Fitting a minibinder to a Cupriavidus YbaK domain

A surface that mixes hydrocarbon with hydroxyl groups and charges poses a chemical problem: a binder must cover the greasy parts while giving the polar parts new partners for the water they lose. The target here, a YbaK/aminoacyl-tRNA synthetase-associated domain-containing protein from Cupriavidus, presents such a surface across its strands, loops and a helical stretch. Every complex described is a model, and every binding outcome is a prediction from those models, not a measurement.

The target sequence is: MISAQARHSLAHVLHRAVRSRLVLDAGDPCTITDAPPATGDAAGSVVVLTIASMGFRYMLFLRFGDDPATAGYYAATGDLRDALLERGNLCCGAINQDLGRHFPDLGMSTPYVLDAACLRHVDSLHPDHRADFDVVIGPAVHVAVTMCLFTRVPVDFHVAPDAEEATTDGELELF

The starting minibinder, of 65 residues, is: SEVIKVFEKNGELVEVDVDLDEAEEISSSEDDDDLVAFAKYTDPETGKEYLLEVLESGVLAGFEL

Computed backbone of the complex, before any changes:
């Protein structure tokens, strides 16, 4: 049981975390678009993190593109796997910090790494809310994001979109 | 024992018959009514280790370490 306001707020929290933690150079543009549910057919690995309380559990799946541009972006200084785990940890940590302003007593996991095939099984966990996004950073860096929420109590909270995200949508002055 | 769903490293979601009394609690995230516990369970036949996220209402899903 999750309100429409909370669903929108989760997306804004996620987008803010992506822009602040997965973009390594502040000058790189970051485009986040809605995507259909991931099917697990893509090759590669996903980084998984969870945030939990007595009222809900949140799961984050990050599939970094396996192409040379994406790998080069994150592995500039060392081991790619370690770099992607650190980025996942920082991204979910930003989500955890924002959610903590609205919900007490959150616990965040360490990162897990699974084969991307796990994404075909996400719906069999019966999430109360699922959203998928495609993230493009600069010209060629790609990250696919899946988030899920499992609720035991009604979840409602409000987070407004960032000024940058709102500017993109707010160019539509309504008549 | 309980049957719980766990993600394995290969991406499969499998059911594992877990005796939570034999799982080792690693940490509790909170003081009073908002308890989330992390417990490590080692399958004695395979040696595979799983991290279980445990609430009073049970385990939603675990992950192979």
């Amino acid at each position: 049981m999750i309100s429409a306001q909370a669903r929108h707020s989760l997306a804004h929290v996620l987008h803010r975390a992506v822009r602040s933690r997965l973009v390594l150079d502040a000058g790189d543009p970051c485009t986040i678009t809605d995507a259909p549910p991931a099917t697990g057919d893509a090759a590669g690995s996903v980084v998984v993190l969870t945030i939990a309380s007595m009222g809900f559990r949140y799961m984050l799946f990050l599939r970094f593109g396996d192409d040379p541009a994406t790998a080069g972006y994150y592995a500039a200084t060392g081991d790619l796997r370690d770099a992607l785990l650190e980025r996942g940890n920082l991204c979910c940590g930003a989500i955890n910090q924002d959610l903590g302003r609205h919900f007490p007593d959150l616990g965040m996991s360490t990162p897990y790494v699974l084969d991307a095939a796990c994404l075909r099984h996400v719906d069999s966990l019966h999430p109360d809310h699922r959203a998928d996004f495609d993230v493009v950073i600069g010209p060629a860096v790609h990250v696919a994001v899946t988030m899920c929420l499992f609720t035991r109590v009604p979840v409602d909270f409000h987070v407004a979109p960032d000024a940058e995200e709102a500017t993109t949508d707010g160019e539509l002055e309504l008549f | 024992s309980e049957v719980i769903k766990v993600f394995e490293k290969n991406g499969e979601l499998v059911e594992v018959d877990v005796d939570l009394d034999e799982a080792e609690e690693i940490s509790s995230s909170e003081d009073d009514d908002d308890l989330v516990a992390f417990a490590k369970y080692t399958d004695p036949e395979t040696g595979k280790e799983y991290l279980l996220e445990v609430l009073e209402s049970g385990v939603l899903a675990g992950f192979e370490l």

The binder's first two strands meet the target's helical region, around Cys118, His121 and Leu125, while its later strands cover the target strands bearing Thr50, Arg57, Met59 and Tyr112. All substitutions are in the binder. Each mutant is made from, and compared with, the best design so far, called the template.

Mutant 1 turns two acids into amides, with p.Glu12Gln and p.Glu53Gln. Glu12 hydrogen-bonds to target His121, while Glu53 hydrogen-bonds to target Thr50 and Tyr112 and forms a salt bridge with Arg57. The pair scores far below the template, and no reliable binding pose emerges. Glutamine keeps the shape of glutamate without its charge, so loss of the salt bridge is a plausible cause, although the two substitutions cannot be separated.

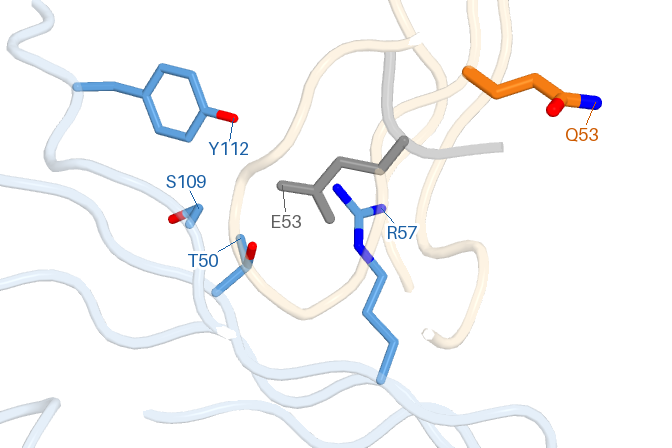
The p.Glu53Gln substitution, overlaid on the template's pose, with the old side chain gray, the new one orange, and target Thr50, Arg57, Ser109 and Tyr112 blue. Dashes in these pictures mark polar contacts in a single prediction; some don't hold up in repeat predictions, and the text doesn't count them.

Mutant 2 carries p.Phe7Leu in the first strand, where the phenyl ring rests against target Leu114, Cys118 and Leu125. Computed binding goes down sharply, and the binder can no longer be placed with confidence. Since leucine is also hydrophobic, this patch probably needs the reach or flat face of the ring.

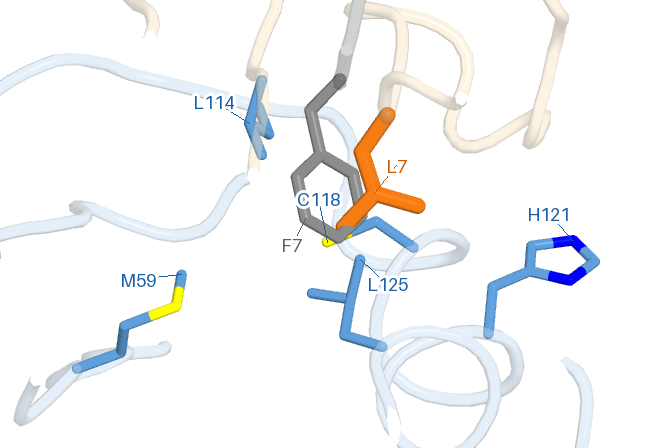
The p.Phe7Leu substitution among target Met59, Leu114, Cys118, His121 and Leu125.

Mutant 3 combines p.Phe7Thr, p.Glu8Tyr and p.Asp34Glu. Phe7 occupies the patch just described, Glu8 only grazes target Leu114, and the loop residue Asp34 has no lasting contact. The combination is predicted to be very damaging and yields no dependable pose. Small, polar threonine seems a poor replacement for the ring, though the other substitutions may contribute.

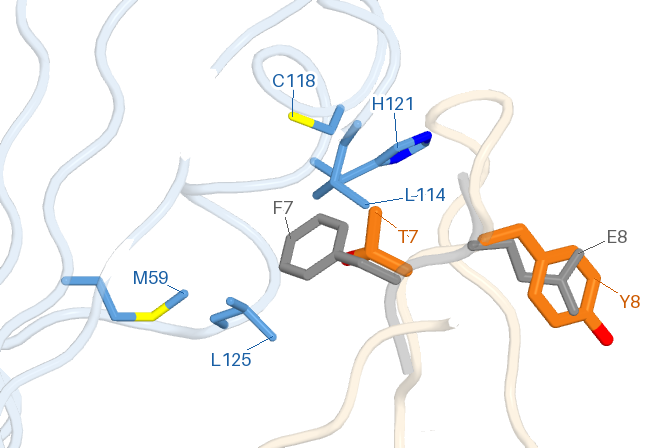
The p.Phe7Thr and p.Glu8Tyr substitutions, overlaid on the template's pose, near target Leu114, Cys118 and Leu125.

Mutant 4 introduces p.Leu51Met in the fifth strand, where leucine lies against target Tyr112. It outperforms the template in silico by a wide margin and becomes the new template. Met51 touches the same tyrosine, so the contacts alone do not explain the gain. Its flexible, unbranched chain and polarizable sulfur may fit the aromatic ring more closely.

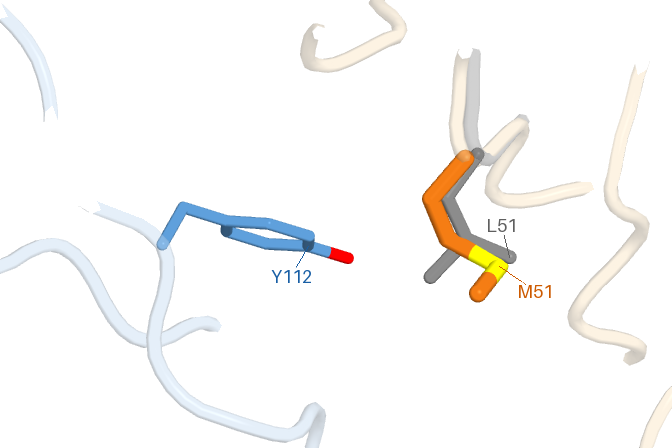
The p.Leu51Met substitution beside target Tyr112.

Mutant 5 repeats p.Phe7Leu with Met51 present, again replacing the ring that meets target Leu114, Cys118 and Leu125. It scores far below the template, with no convincing pose. The gain at position 51 evidently cannot make up for the missing ring.

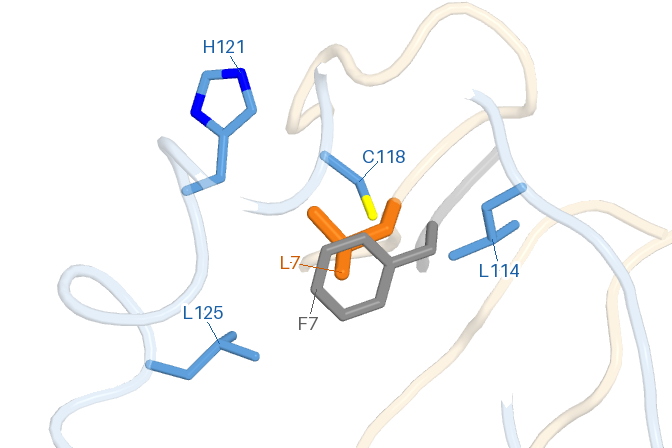
The p.Phe7Leu substitution with target Leu114, Cys118, His121 and Leu125.

Mutant 6 pairs p.Gly11Arg with p.Glu53Thr. Gly11 shares a backbone hydrogen bond with target Cys118, and Glu53 engages target Thr50, Arg57 and Tyr112. The pair is predicted to be severely harmful, leaving the binder's position uncertain. Threonine is probably too short to reach all of glutamate's partners and has no charge, while arginine may crowd a close approach of the two backbones. Either could be responsible.

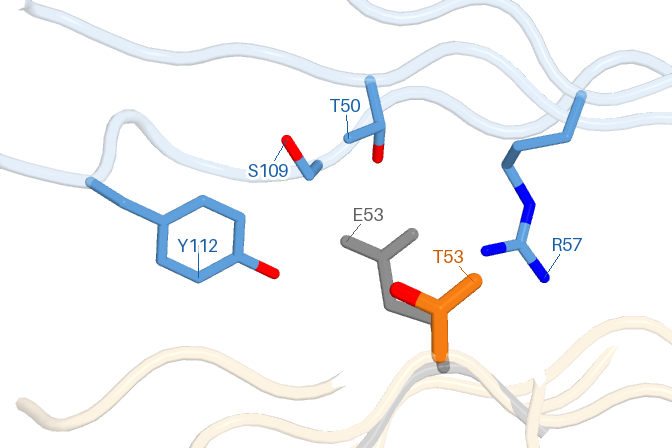
The p.Glu53Thr substitution, overlaid on the template's pose, with target Thr50, Arg57, Ser109 and Tyr112.

Mutant 7 contains p.Leu13Met, p.Leu35Phe and p.Val36Gln. Leu13, in the second strand, touches target His121 and Leu125. In a binder loop, Leu35 meets target Met54 and Asp105, and Val36 meets target Ala52. Computed binding goes up, and all three substitutions enter the template.

Met13 keeps the partners of the leucine, Phe35 lies against target Ala52, Ser53 and Met54, and Gln36 makes no stable contact. Binder Ala37 and Val54 gain backbone hydrogen bonds to target Arg57, and binder Phe38 reaches target Gly107. Meanwhile, binder Glu12 loses its hydrogen bond to target His121, and binder Ser57 and Phe63 lose their packing against target Arg152 and Thr50, respectively. The binder may have settled more favorably around Arg57, but no single substitution can be credited.

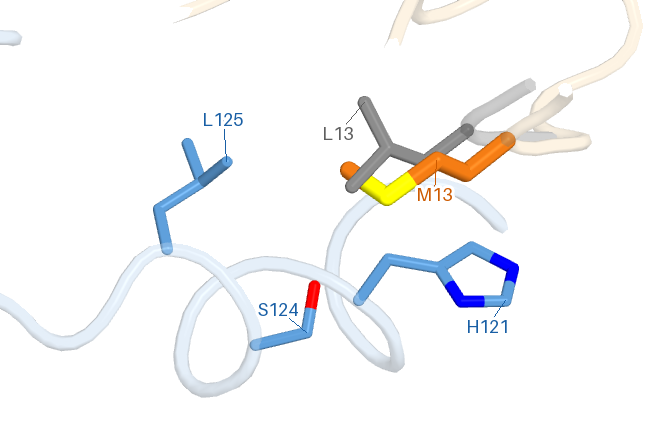
The p.Leu13Met substitution near target His121, Ser124 and Leu125.

Mutant 8 makes p.Glu8Leu at a first-strand position that only brushes target Leu114. The substitution is predicted to be tolerated, with essentially no change, and the template keeps Glu8. Leucine makes equally slight contact, which suggests that added hydrophobicity has little to cover here.

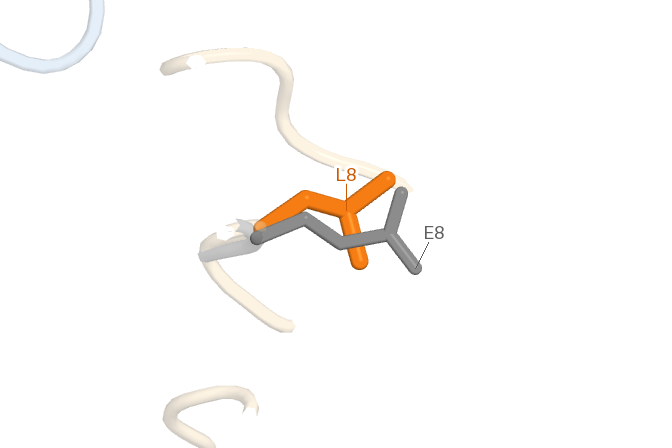
The p.Glu8Leu substitution, with no target residue near enough to draw.

Mutant 9 joins p.Asn10Asp to p.Phe38Val. The loop residue Asn10 skims target Asp115 and Ala117, whereas Phe38, in the fourth strand, covers the target loop at Gly107, Met108 and Ser109. This mutant badly underperforms in silico. Asp10 remains peripheral, Val38 has no sustained contact, and binder Ala37 loses its backbone hydrogen bond to target Arg57. Valine is probably too short to reach the loop, although a new acid near target Asp115 could also carry a cost.

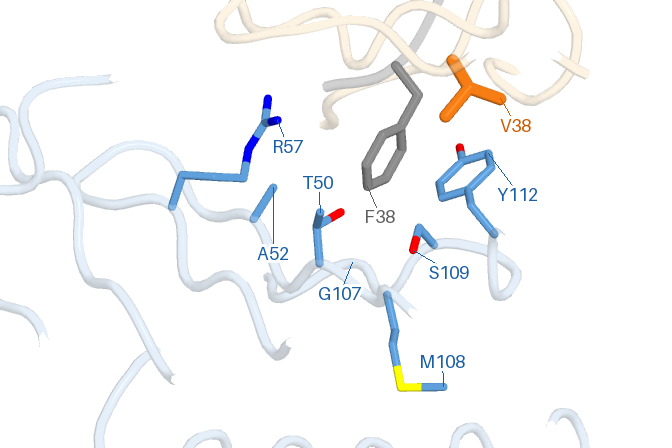
The p.Phe38Val substitution with target residues including Gly107, Met108 and Ser109.

Mutant 10 carries p.Lys9Gly and p.Phe38Trp. Lys9, in a loop, shares a backbone hydrogen bond with target Asp115, and Phe38 covers target Gly107 to Ser109. The pair is predicted to be advantageous, and both substitutions are carried forward. Gly9 preserves the backbone bond. Trp38 keeps the loop contacts, extends to target Ala52 and hydrogen-bonds to target Thr50, while binder Asp33 now lies near the like charge of target Asp105. The larger ring and its NH donor offer a likely explanation for the gain, though glycine may share in it.

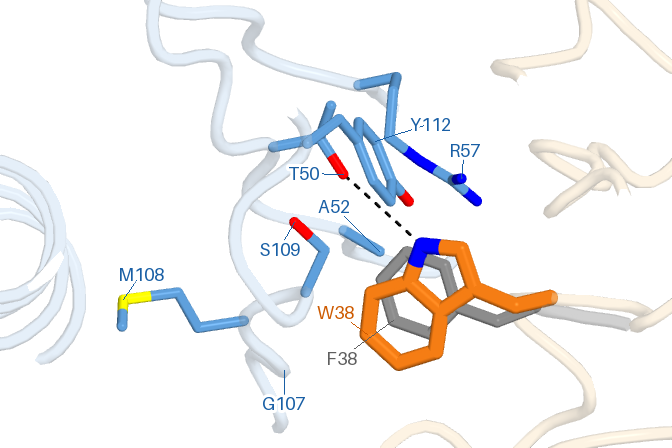
The p.Phe38Trp substitution with target Thr50, Ala52, Gly107, Met108 and Ser109.

Mutant 11 combines p.Ser57Leu and p.Glu64Asp. Binder Ser57 hydrogen-bonds from a loop to target Arg152, and Glu64, in the sixth strand, lightly touches target Leu114. Computed binding drops steeply. Leu57 rests against the arginine without the hydrogen bond, and Asp64 has no regular partner. Binder Trp38 also loses its bond to target Thr50, while binder Leu60 and Leu65 part from target Met59 and Tyr112, respectively. These scattered losses suggest that one or both substitutions disturb the seating of the binder.

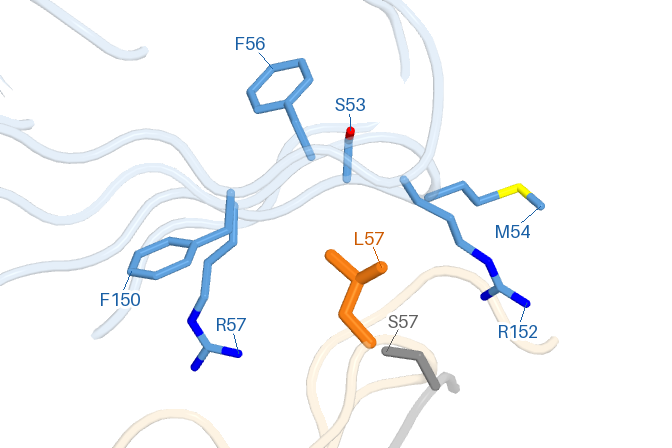
The p.Ser57Leu substitution, with the template overlaid on the mutant's pose, near target Met54, Phe150 and Arg152.

Mutant 12 reverses a charge with p.Glu53Lys. In this template the glutamate, in the fifth strand, touches target Met59 as well as bonding to Thr50, Tyr112 and Arg57. The mutant scores far below the template and has no trustworthy pose. Lysine would bring a positive charge up to the arginine and cannot accept hydrogen bonds as a carboxylate does. This single substitution supports the inference that losing Glu53 also hurts mutants 1 and 6.

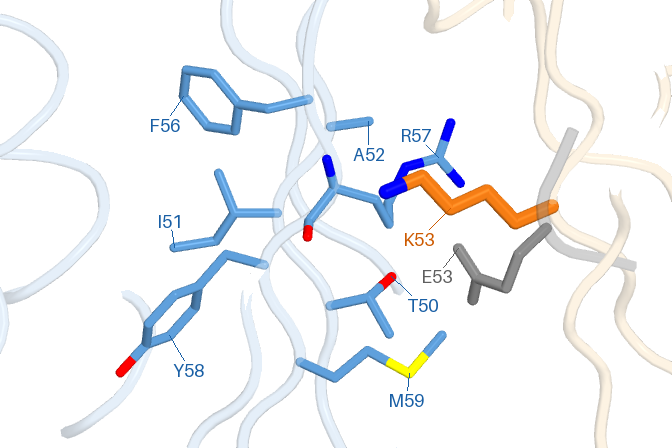
The p.Glu53Lys substitution, overlaid on the template's pose, near target Thr50, Arg57 and Met59.

Mutant 13 contains p.Gly11Ser and p.Glu64Tyr. Gly11 bonds to the backbone of target Cys118, and Glu64 has only marginal contact with target Leu114. Together the substitutions are predicted to be highly damaging, and the complex cannot be modeled reliably. As in mutant 6, position 11 may lack room for a side chain, but it is never changed alone, and the bulky tyrosine remains a possible cause.

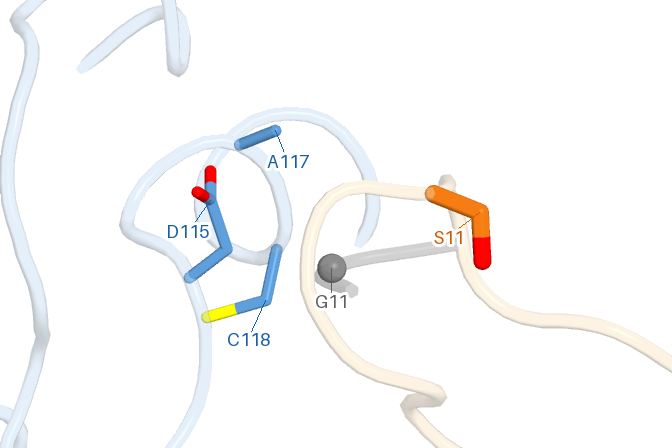
The p.Gly11Ser substitution, overlaid on the template's pose, beside target Asp115, Ala117 and Cys118.

Mutant 14 brings together p.Ala37Asp, p.Ser57Gln and p.Phe63His. The Ala37 backbone bonds to target Arg57, binder Ser57 bonds to target Arg152, and Phe63, in the sixth strand, sits among target Val48, Met59, Tyr112 and Leu114. In silico, the mutant underperforms by a large margin. Asp37 loses contact, Gln57 scarcely reaches Arg152, and His63 retains only Tyr112. Binder Gln36 picks up target Ala52 and Asp33 moves clear of target Asp105, but Trp38 loses its bond to target Thr50 and its contact with Gly107. Polar histidine probably suits the hydrophobic patch poorly, though all three sites lose interactions.

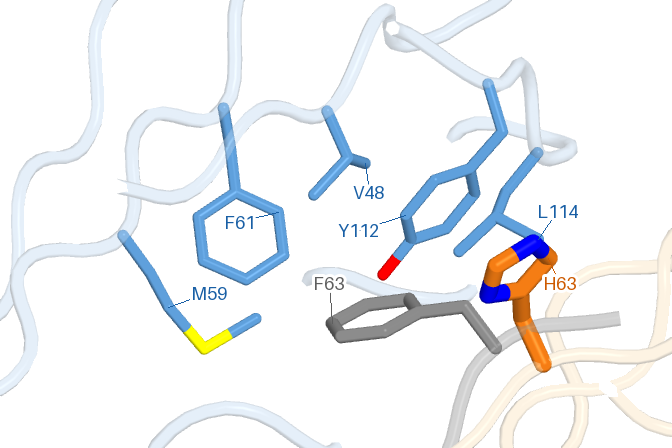
The p.Phe63His substitution among target Val48, Met59, Phe61, Tyr112 and Leu114.

Mutant 15 has only p.Trp38Gln, replacing the indole that bonds to target Thr50 and covers Ala52 and Gly107 to Ser109. Computed binding goes down. Gln38 touches only Ser109, and although binder Asp33 is no longer close to target Asp105, any relief of repulsion is insufficient. Taken with the valine in mutant 9, this suggests that the target loop favors a broad aromatic surface.

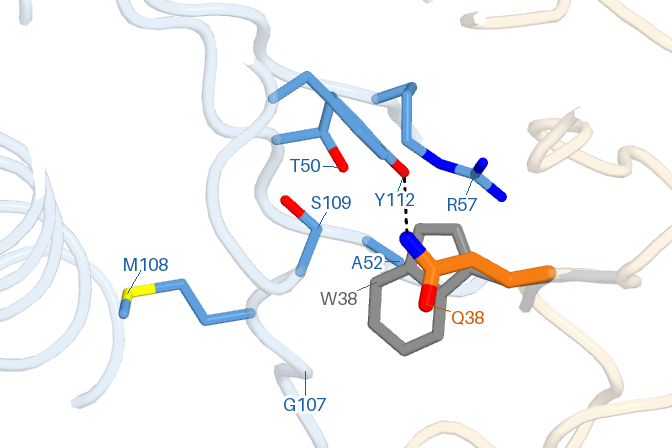
The p.Trp38Gln substitution with target Thr50, Ala52, Gly107, Met108 and Ser109.

Mutant 16 makes p.Phe7Ile, at a ring that now contacts target His121 along with Leu114, Cys118 and Leu125. The substitution is predicted to be strongly harmful, and no well-defined pose results. Isoleucine fares as leucine does, strengthening the inference that a smaller aliphatic group cannot fill this patch.

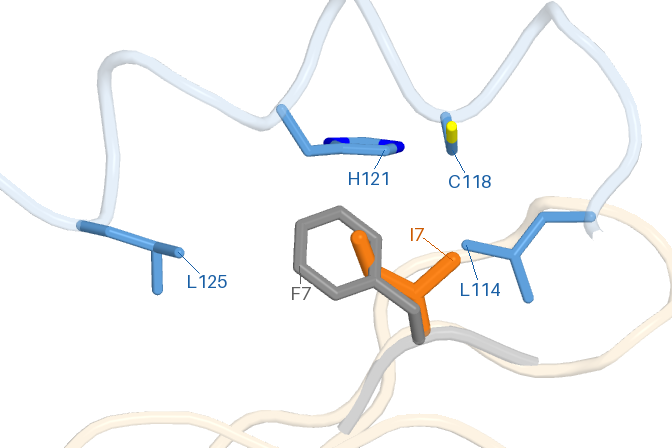
The p.Phe7Ile substitution, overlaid on the template's pose, with target Leu114, Cys118, His121 and Leu125.

Mutant 17 alters the sixth strand with p.Ala61Gln, p.Phe63Leu and p.Glu64Met. Ala61 touches target Leu125, Phe63 contacts target Val48, Met59, Tyr112 and Leu114, and Glu64 grazes that same Leu114. The mutant scores far below the template, and its placement is unresolved. Glutamine may crowd the space that alanine occupies, and leucine may underfill that of the ring, but neither effect is isolated.

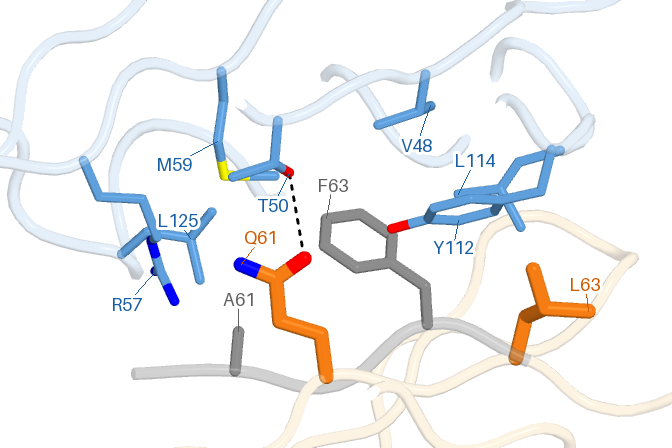
The p.Phe63Leu and p.Ala61Gln substitutions with target Val48, Met59, Tyr112, Leu114 and Leu125.

The best design overall is mutant 10, which has a confidently predicted interface and scores far above the starting binder. It accumulates p.Lys9Gly, p.Leu13Met, p.Leu35Phe, p.Val36Gln, p.Phe38Trp and p.Leu51Met.

Its sequence is: SEVIKVFEGNGEMVEVDVDLDEAEEISSSEDDDDFQAWAKYTDPETGKEYMLEVLESGVLAGFEL

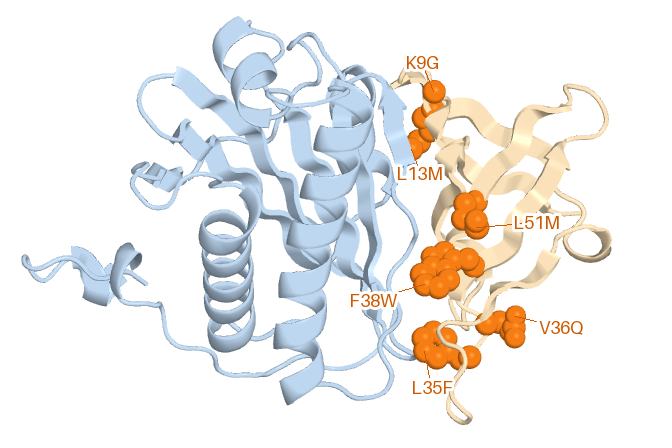
The whole final complex, with the target pale blue, the binder pale orange, and side chains that differ from the start as orange spheres.

The predictions favor a binder that combines aromatic anchors with a well-placed acid. Single substitutions give the clearest support to Phe7 against target Leu114 and the helical patch, Trp38 against the target loop at Gly107 to Ser109, Met51 against target Tyr112, and Glu53 among target Thr50, Arg57 and Tyr112. With less certainty, combined substitutions favor Phe63 on the hydrophobic strand surface, Met13 and Phe35 for further packing, small residues at binder positions 11 and 61, and Ser57 as a hydrogen-bond partner for target Arg152. Binder position 8 tolerates leucine without benefit. The changes to avoid, by these predictions, are replacing the anchoring rings with smaller or more polar groups, removing or reversing the charge of Glu53, and disturbing the backbone hydrogen bonds to target Arg57 and Cys118.